# Mutating a nanobody against a beta/gamma crystallin domain protein

The target is a beta/gamma crystallin 'Greek key' domain-containing protein from Micromonosporaceae, possibly a single domain of it: MRTILAKTTLILAGTAALIGLGATGASAAPTAQAAVADSPLTLGEHQSLSGSTWDYRSTNRAINPEDEASSAYNHSSVAWVLYQHDNFEGRRYCLKPGQRISNLHDSRWDFGDKISSVQRLGVTSCNGYPTF

The starting nanobody, numbered sequentially rather than by an antibody scheme, is: DVQLVESGGGLVQAGGSLGLSCAASGTISNIRRMGWYRQAPGKQREMVATSFSGLIPVYADSAKGRFTISRDNAKNTVYLQMNSLKPEDTAVYYCNYGILTTSNRSDSYWGQGTQVTVSS

Folding the sequences together gives this model.
């Protein structure tokens, strides 16, 4: 009897609403509810952020310039998704908090000079997205 | 026009230490990042350490635990303390500054480099 109640409580607390599942929210996740004052996502023109760079602190459906990034560094406390096309379309990769990619052109990803939109997830997990 | 001048390079025996510095010309504000890169003969230039404004420094795996980047904001100067040097640290070391031109974009500037040679 008590064992059943404990399991029921855990199930409720563990409702797959684990908001972090984000899987269903991923398709709708381009919300602009970015945290003010969090550290940015930085995209860089050249490898290892050695050229011009651009900082993003909130979701941006059409970055300018687009198709320029060869490196990326997620300085923020949350995950970001980098998309091939405007409006969060096309190929995508999630960049975990603190993760950096020195060379987006690496054959593992072939994502250099392709990023056109960026989405701030507001959670630390990349679950539901392909990762680097 | 921004000019960066490295100093502190030289010849040192393996296991030794060397301190590099890089100063920017004139008074410069709004520096987004200061970093050190190196290029050994026949190799591509690689990041060694980068200091972003307000963030914990980033190091290449080869530098972690041996090298320390620091900066003096009043002098617009970045330093690289290199300890436990190895022959494979032999390279030309370049400083690189990213200076904000807008609220979110920085442009890149390079020094001319300073030679570090570590003898065995």
């Amino acid at each position: 009897m008590r064992t059943i109640l404990a399991k029921t409580t855990l199930i409720l607390a563990g409702t797959a609403a684990l908001i972090g599942l984000g899987a269903t929210g991923a398709s709708a996740a381009p919300t602009a509810q970015a945290a003010v004052a969090d550290s940015p996502l930085t995209l860089g023109e050249h490898q290892s952020l050695s050229g011009s760079t651009w900082d993003y602190r909130s979701t941006n459906r059409a970055i300018n310039p687009e198709d320029e990034a060869s490196s990326a560094y997620n300085h923020s406390s949350v995950a970001w998704v980098l998309y091939q096309h405007d409006n969060f379309e096309g190929r995508r990769y999630c960049l975990k908090p603190g993760q950096r990619i020195s060379n987006l052109h690496d054959s593992r990803w072939d994502f250099g000079d392709k990023i056109s939109s960026v989405q701030r997830l507001g959670v630390t997990s990349c679950n539901g997205y392909p990762t680097f | 026009d921004v000019q960066l001048v490295e100093s502190g390079g030289g010849l040192v025996q393996a296991g030794g230490s060397l301190g590099l510095s890089c100063a920017a010309s004139g008074t410069i504000s709004n520096i987004r990042r200061m970093g050190w890169y190196r290029q050994a003969p026949g190799k591509q230039r690689e990041m060694v350490a980068t200091s972003f404004s307000g963030l914990i420094p980033v190091y290449a795996d080869s530098a972690k635990g041996r090298f320390t980047i620091s900066r003096d904001n009043a002098k617009n100067t970045v330093y690289l303390q290199m300890n436990s040097l190895k022959p494979e640290d032999t390279a030309v070391y370049y400083c690189n500054y990213g200076i904000l031109t807008t609220s979110n974009r920085s442009d890149s500037y390079w020094g001319q480099g300073t030679q570090v040679t570590v003898s065995s």

Every structure and effect on binding described here is a computed estimate, and none has been measured.

## S106R + S108T

The mutations S106R + S108T are predicted to diminish binding severely, so the starting design remains the parent sequence. Both serines lie in the binder's CDR3. S106 pairs backbone to backbone with target T53 and makes a second hydrogen bond to it, while S108 rests on target G51 and hydrogen-bonds to the backbone of S50. The variant cannot be placed reliably on the target. Chains this close may leave little room for a long arginine or a branched threonine.

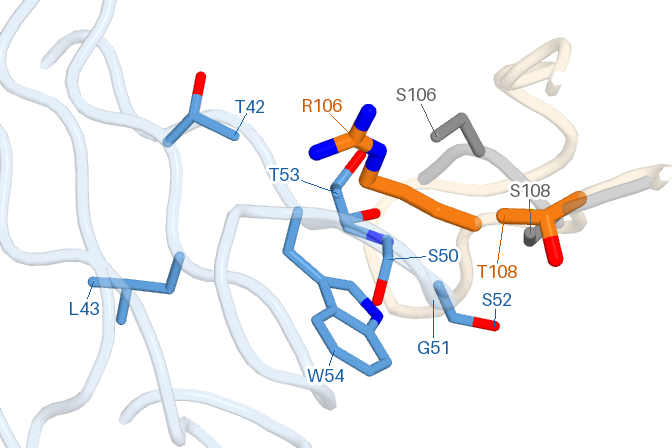
S106R + S108T laid onto the parent's pose near target S50, G51 and T53, with old side chains gray, new ones orange and target residues blue. In every panel, a dashed line is a polar contact in that particular model; the text counts only contacts that most of the models share.

## L55G + I56S

In CDR2, L55G + I56S is predicted to boost binding and becomes the parent sequence. Binder L55 gives up its contact with target H75, and the glycine only grazes V36, A37 and S39. Where I56 had no lasting partner, S56 forms a backbone hydrogen bond to target S39. Smaller residues may let the loop approach this stretch, though neither mutation is tested alone.

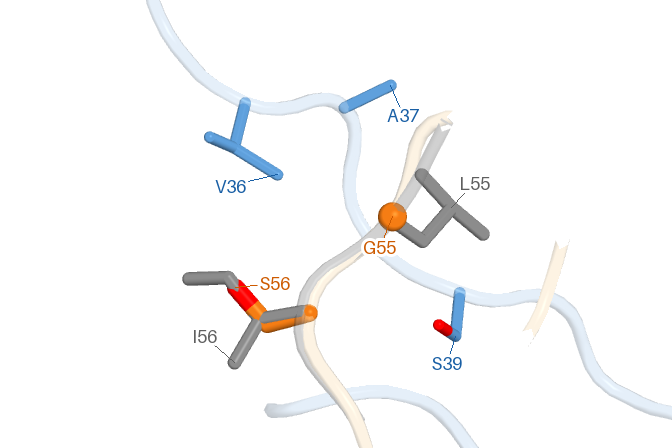
L55G + I56S near target V36, A37 and S39, with the old binder laid onto the new pose.

## N104A + S106P

N104A + S106P is predicted to be highly damaging, and the parent sequence stays. Binder N104 and S106 pair their backbones with target D55 and T53, much like neighboring strands in a sheet. Proline lacks the amide hydrogen used in such pairing, and alanine cannot supply asparagine's additional bond to the target backbone. Either loss could explain why no dependable complex emerges.

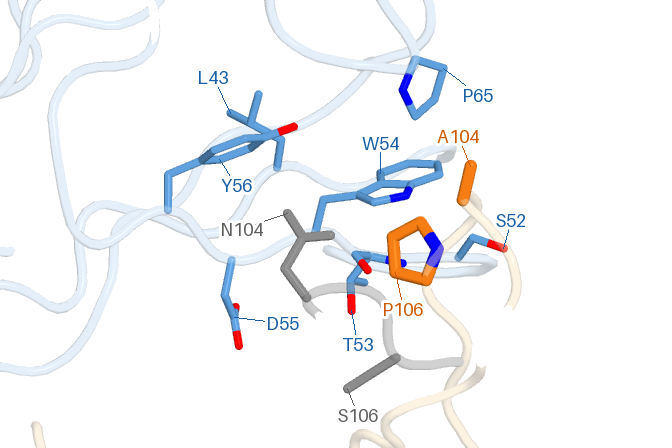
N104A + S106P laid onto the parent's pose beside target T53, W54 and D55.

## R32L + N104I

A steep fall in binding is predicted for R32L + N104I, which is not kept. Both binder positions engage target D55: R32 in CDR1 through a salt bridge, and N104 through hydrogen bonds to its backbone. The variant has no well-defined pose. Two hydrophobic replacements would leave the target's carboxylate without its positive partner, a plausible cost.

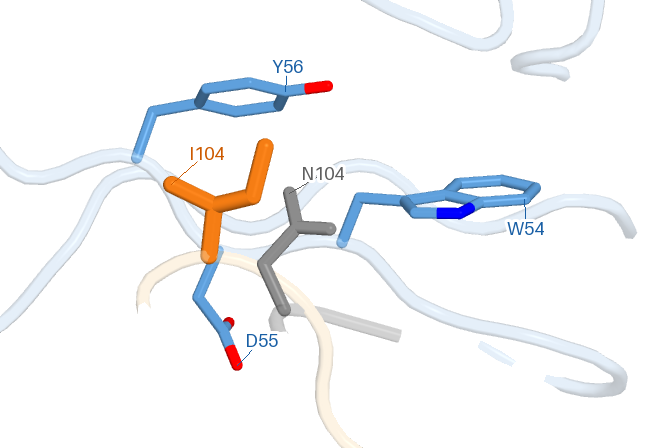
N104I beside target W54, D55 and Y56.

## G55D + N104I + S106A

The combination G55D + N104I + S106A is predicted to be advantageous and is carried forward. The binder's new D55 hydrogen-bonds to target S39 and lies against H75, where glycine made only glancing contacts. I104 keeps the backbone pairing with target D55 and spreads its nonpolar surface across W54, D55 and Y56. A106 still pairs with target T53, and binder R32 now also nestles against target D55.

The three mutations share the credit. Since isoleucine is accommodated at 104 here, R32L becomes the likelier cause of the preceding loss.

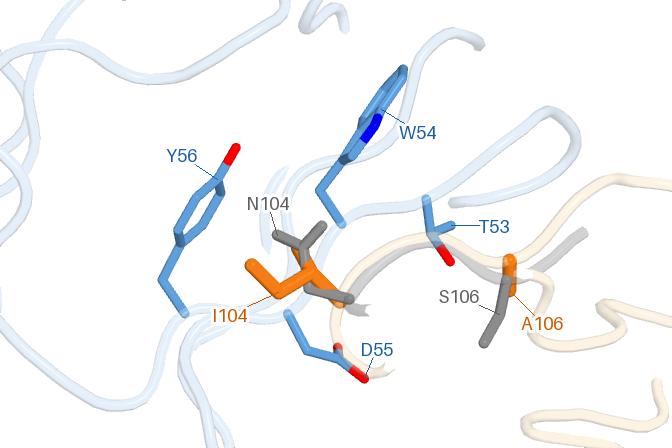
N104I + S106A along target T53, W54, D55 and Y56.

## R33P + I104D + A106S

R33P + I104D + A106S is predicted to diminish binding drastically and is discarded, with no credible pose to inspect. Binder R33 in CDR1 hydrogen-bonds to target T53 and the backbones of L49 and G51, a network proline cannot reproduce. Aspartate at 104 would also trade a nonpolar contact for a negative charge near target D55. Serine has already served at 106, making it the least likely culprit.

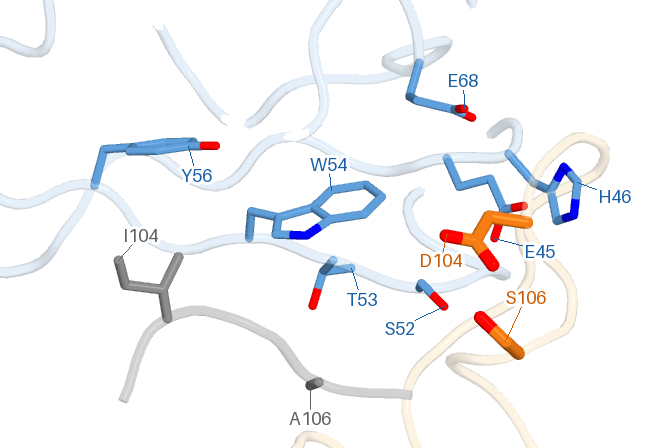
I104D + A106S laid onto the parent's pose near target T53, W54 and Y56.

## V58I + I104N + S108A

With V58I + I104N + S108A, the prediction is a boost in binding, and this variant becomes the parent sequence. In CDR2, I58 meets the same target residues as valine, Y73 and R100, perhaps filling the space better with its extra carbon. N104 regains its additional hydrogen bond to the backbone of target D55 but gives up isoleucine's contacts with W54 and Y56. A108 stays against target G51 without serine's bond to S50, and binder R32 loses its recently gained packing. These mixed exchanges do not clearly explain the gain.

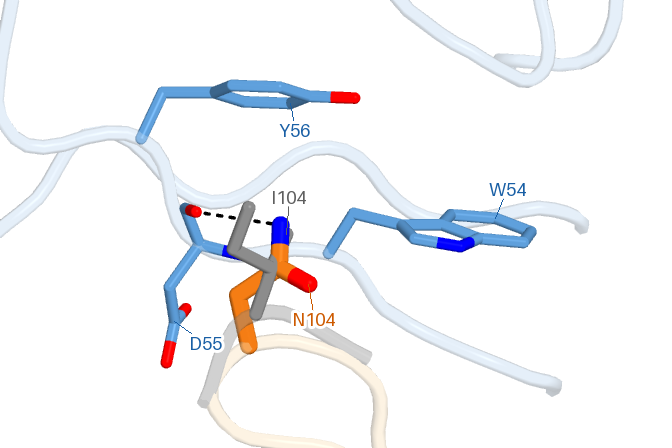
I104N beside target W54, D55 and Y56.

## N96G + N104P + D107G

Three CDR3 mutations, N96G + N104P + D107G, are predicted to be very damaging and are not adopted. In the parent sequence, binder N96 hydrogen-bonds to the backbone of target S50, N104 to that of D55, and D107 to S52. The glycines remove polar side chains and add flexibility, while proline probably disturbs the backbone pairing. The model settles on no trustworthy arrangement.

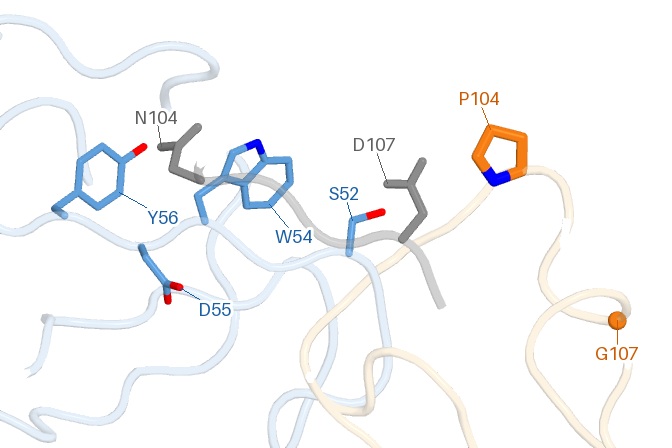
N104P + D107G laid onto the parent's pose near target S52, W54 and D55.

## D55I + D107A

Predicted binding diminishes sharply with D55I + D107A, leaving the parent sequence in place. Each binder aspartate hydrogen-bonds to a target serine, D55 to S39 and D107 to S52. Carboxylates are good acceptors for hydroxyl groups, and neither new side chain can take that role. This may be why the variant's position on the target is unresolved.

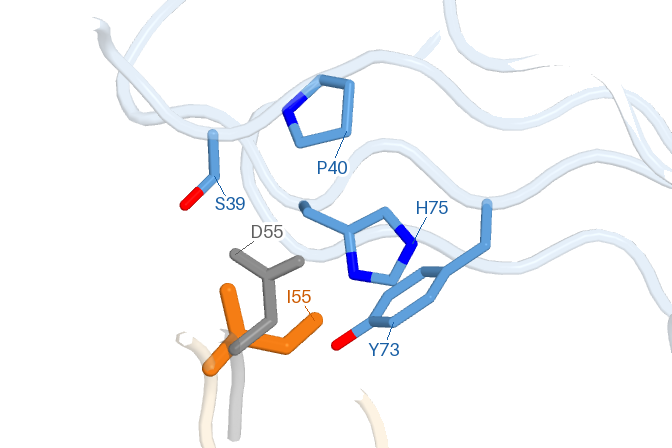
D55I laid onto the parent's pose among target S39, P40, Y73 and H75.

## D55L + A106S + A108S

D55L + A106S + A108S, which restores three starting residues, is predicted to be strongly damaging and is set aside. Binder L55 still touches target H75 but makes no bond to S39. S106 and S108 recover their hydrogen bonds to target T53 and the S50 backbone, while binder N96 loses its own bond to that backbone. S108 may compete with N96 for the same partner. Adding hydroxyl bonds does not ensure a better prediction, although the loss at position 55 could be what dominates.

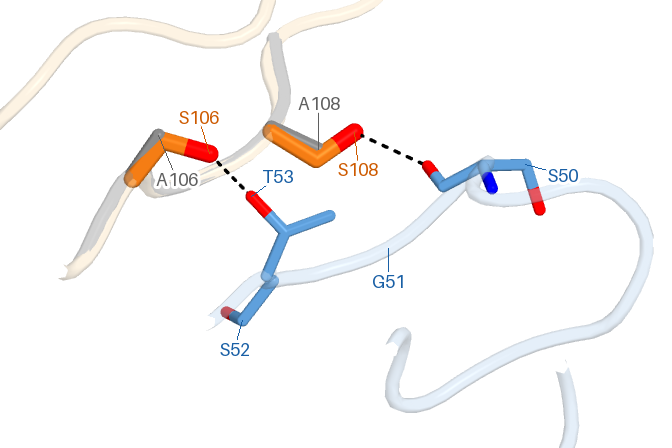
A106S + A108S along target S50, G51, S52 and T53.

## G54D + D55S + D107Y

G54D + D55S + D107Y is predicted to diminish binding greatly, and the parent sequence is retained. Binder G54 only brushes target S39, so an aspartate there may crowd the loop or restrict its shape. Serine at 55 may be too short to replace aspartate's bond to S39, and tyrosine at 107 puts a bulky ring where a carboxylate met target S52. No reliable pose is available to separate these possibilities.

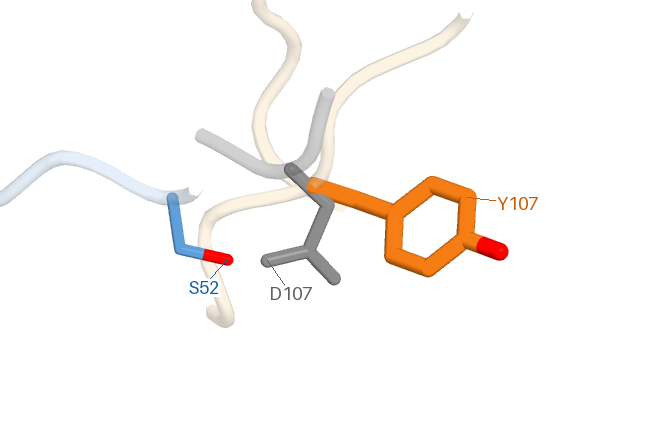
D107Y laid onto the parent's pose beside target S52.

## R33K + I58T + Y59I

The variant R33K + I58T + Y59I is predicted to be severely damaging and goes no further. The nanobody adopts a different pose, in which K33 hydrogen-bonds to the backbone of target S107 and forms a salt bridge with target D110, abandoning L49, G51 and T53. Binder I58's contacts with target Y73 and R100 disappear, as does Y59's backbone bond to R100. Lysine keeps the charge but lacks arginine's broad array of donors, and threonine offers less nonpolar surface than isoleucine. Both could undermine the original pose.

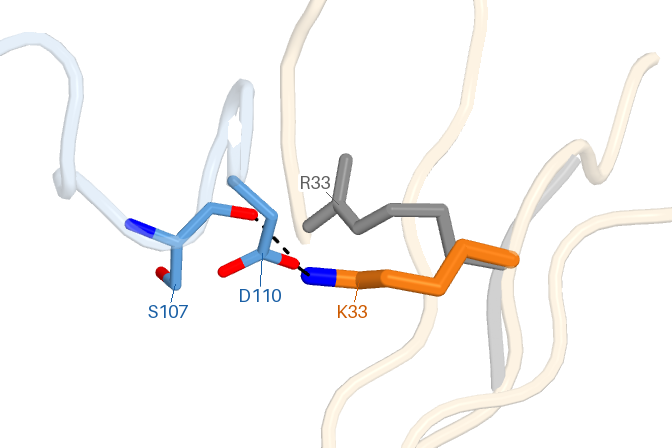
R33K near target S107 and D110, with the old binder laid onto the new pose.

## R32K + D55G

R32K + D55G is predicted to diminish binding, though less steeply than the other setbacks, and is not kept. Binder K32 preserves the salt bridge with target D55 and also lies against that residue. Binder G55, however, holds neither target S39 nor H75. The contacts suggest that the missing aspartate is the main cost, consistent with the earlier gain that included G55D.

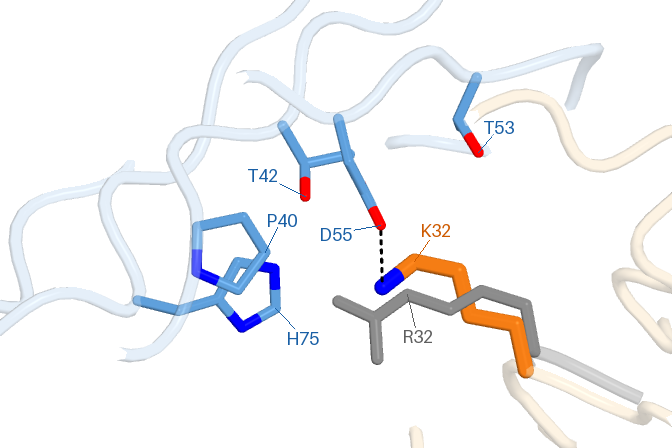
R32K near target T42, T53 and D55.

## R32Y + D55S + N104S

For R32Y + D55S + N104S, the predicted effect is heavily damaging, so the parent sequence stands. Tyrosine cannot form the salt bridge to target D55, and serine at 104 may not reach that residue's backbone as asparagine does. The binder's own D55, which engages target S39 and H75, is shortened too. With both CDR1 and CDR3 altered around one target residue, and CDR2 changed as well, no convincing complex forms in the model.

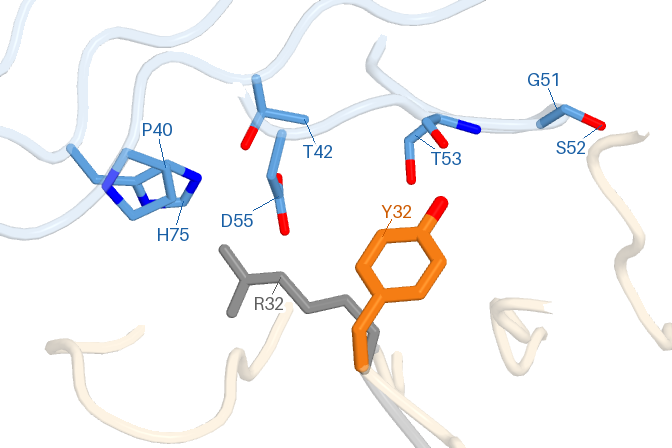
R32Y laid onto the parent's pose near target T42, T53 and D55.

## R32Y + D55L + S56I

R32Y + D55L + S56I is predicted to diminish binding substantially and is likewise dropped, its pose uncertain. Binder S56 has no persistent target contact in the current parent sequence, so S56I removes no evident bond. The other mutations eliminate the salt bridge to target D55 and the side-chain acceptor for target S39, which seem the likelier causes.

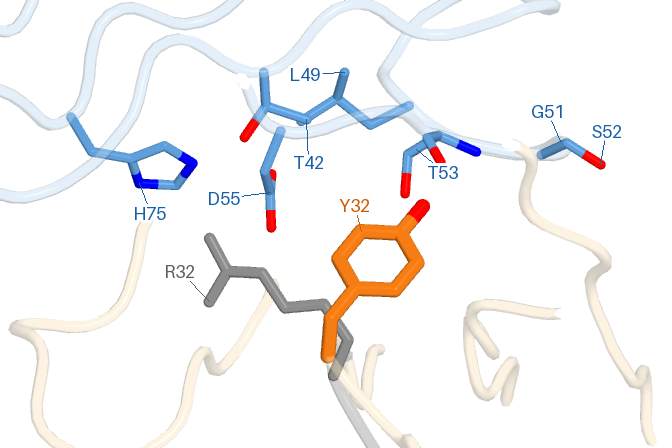
R32Y laid onto the parent's pose near target G51, T53 and D55.

## N104S + D107Y

The CDR3 pair N104S + D107Y is predicted to be deeply damaging and does not replace the parent sequence. Binder N104's contacts with target D55 and D107's bond to target S52 are both put at risk, and the variant finds no clear placement. Each mutation has appeared in an earlier unfavorable combination. Their effect here, with CDR1 and CDR2 intact, suggests that those loops cannot compensate for a poorly matched CDR3.

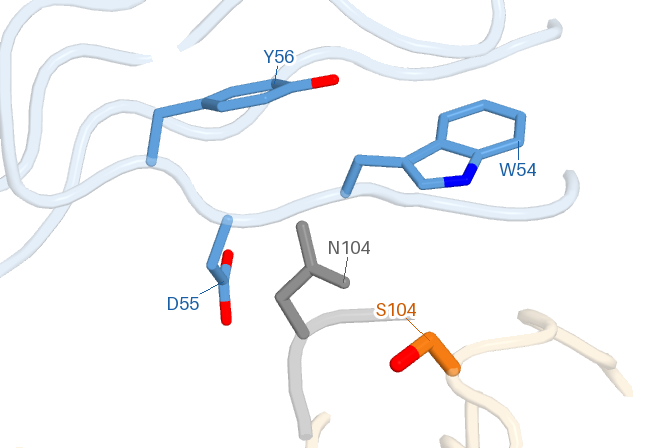
N104S laid onto the parent's pose beside target W54, D55 and Y56.

## What the target asks of a binder

The best design is the one produced by V58I + I104N + S108A. It differs from the start by L55D + I56S + V58I + S106A + S108A, has a confidently modelled interface and is predicted to bind far better: DVQLVESGGGLVQAGGSLGLSCAASGTISNIRRMGWYRQAPGKQREMVATSFSGDSPIYADSAKGRFTISRDNAKNTVYLQMNSLKPEDTAVYYCNYGILTTSNRADAYWGQGTQVTVSS

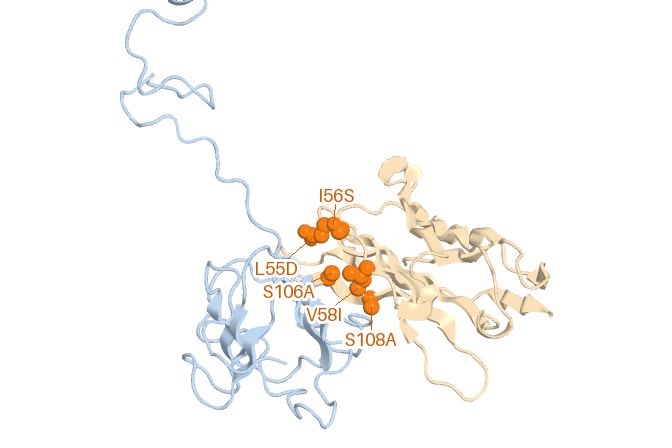
The final complex, with the target pale blue, the binder pale orange and side chains that differ from the start as orange spheres.

The predictions favor a CDR3 that runs closely along target S50 to D55, pairing backbones through binder positions 104 and 106. Asparagine or isoleucine suits 104, and small residues suit 106 and 108, with alanine at both in the best design. Binder N96 and D107 supply hydrogen bonds to target S50 and S52, while R105 lies against W54. Framework Y37 and W110 flank target S50, with Y37 also bonding to the S48 backbone.

In CDR1, the predictions favor a positive charge at 32 facing target D55, and arginine at 33 to reach L49, G51 and T53. In CDR2, they favor aspartate at 55 for target S39 and H75, and a branched hydrophobic residue at 58 for Y73 and R100. Binder F52, never mutated, covers target L49, Y73 and H75.

Changes to avoid include proline at binder positions 33, 104 or 106, bulky residues at 106 or 107, a neutral residue at 32, and loss of the aspartate at 55 or 107. Because every variant combines mutations, these preferences are inferences from predicted patterns rather than isolated effects.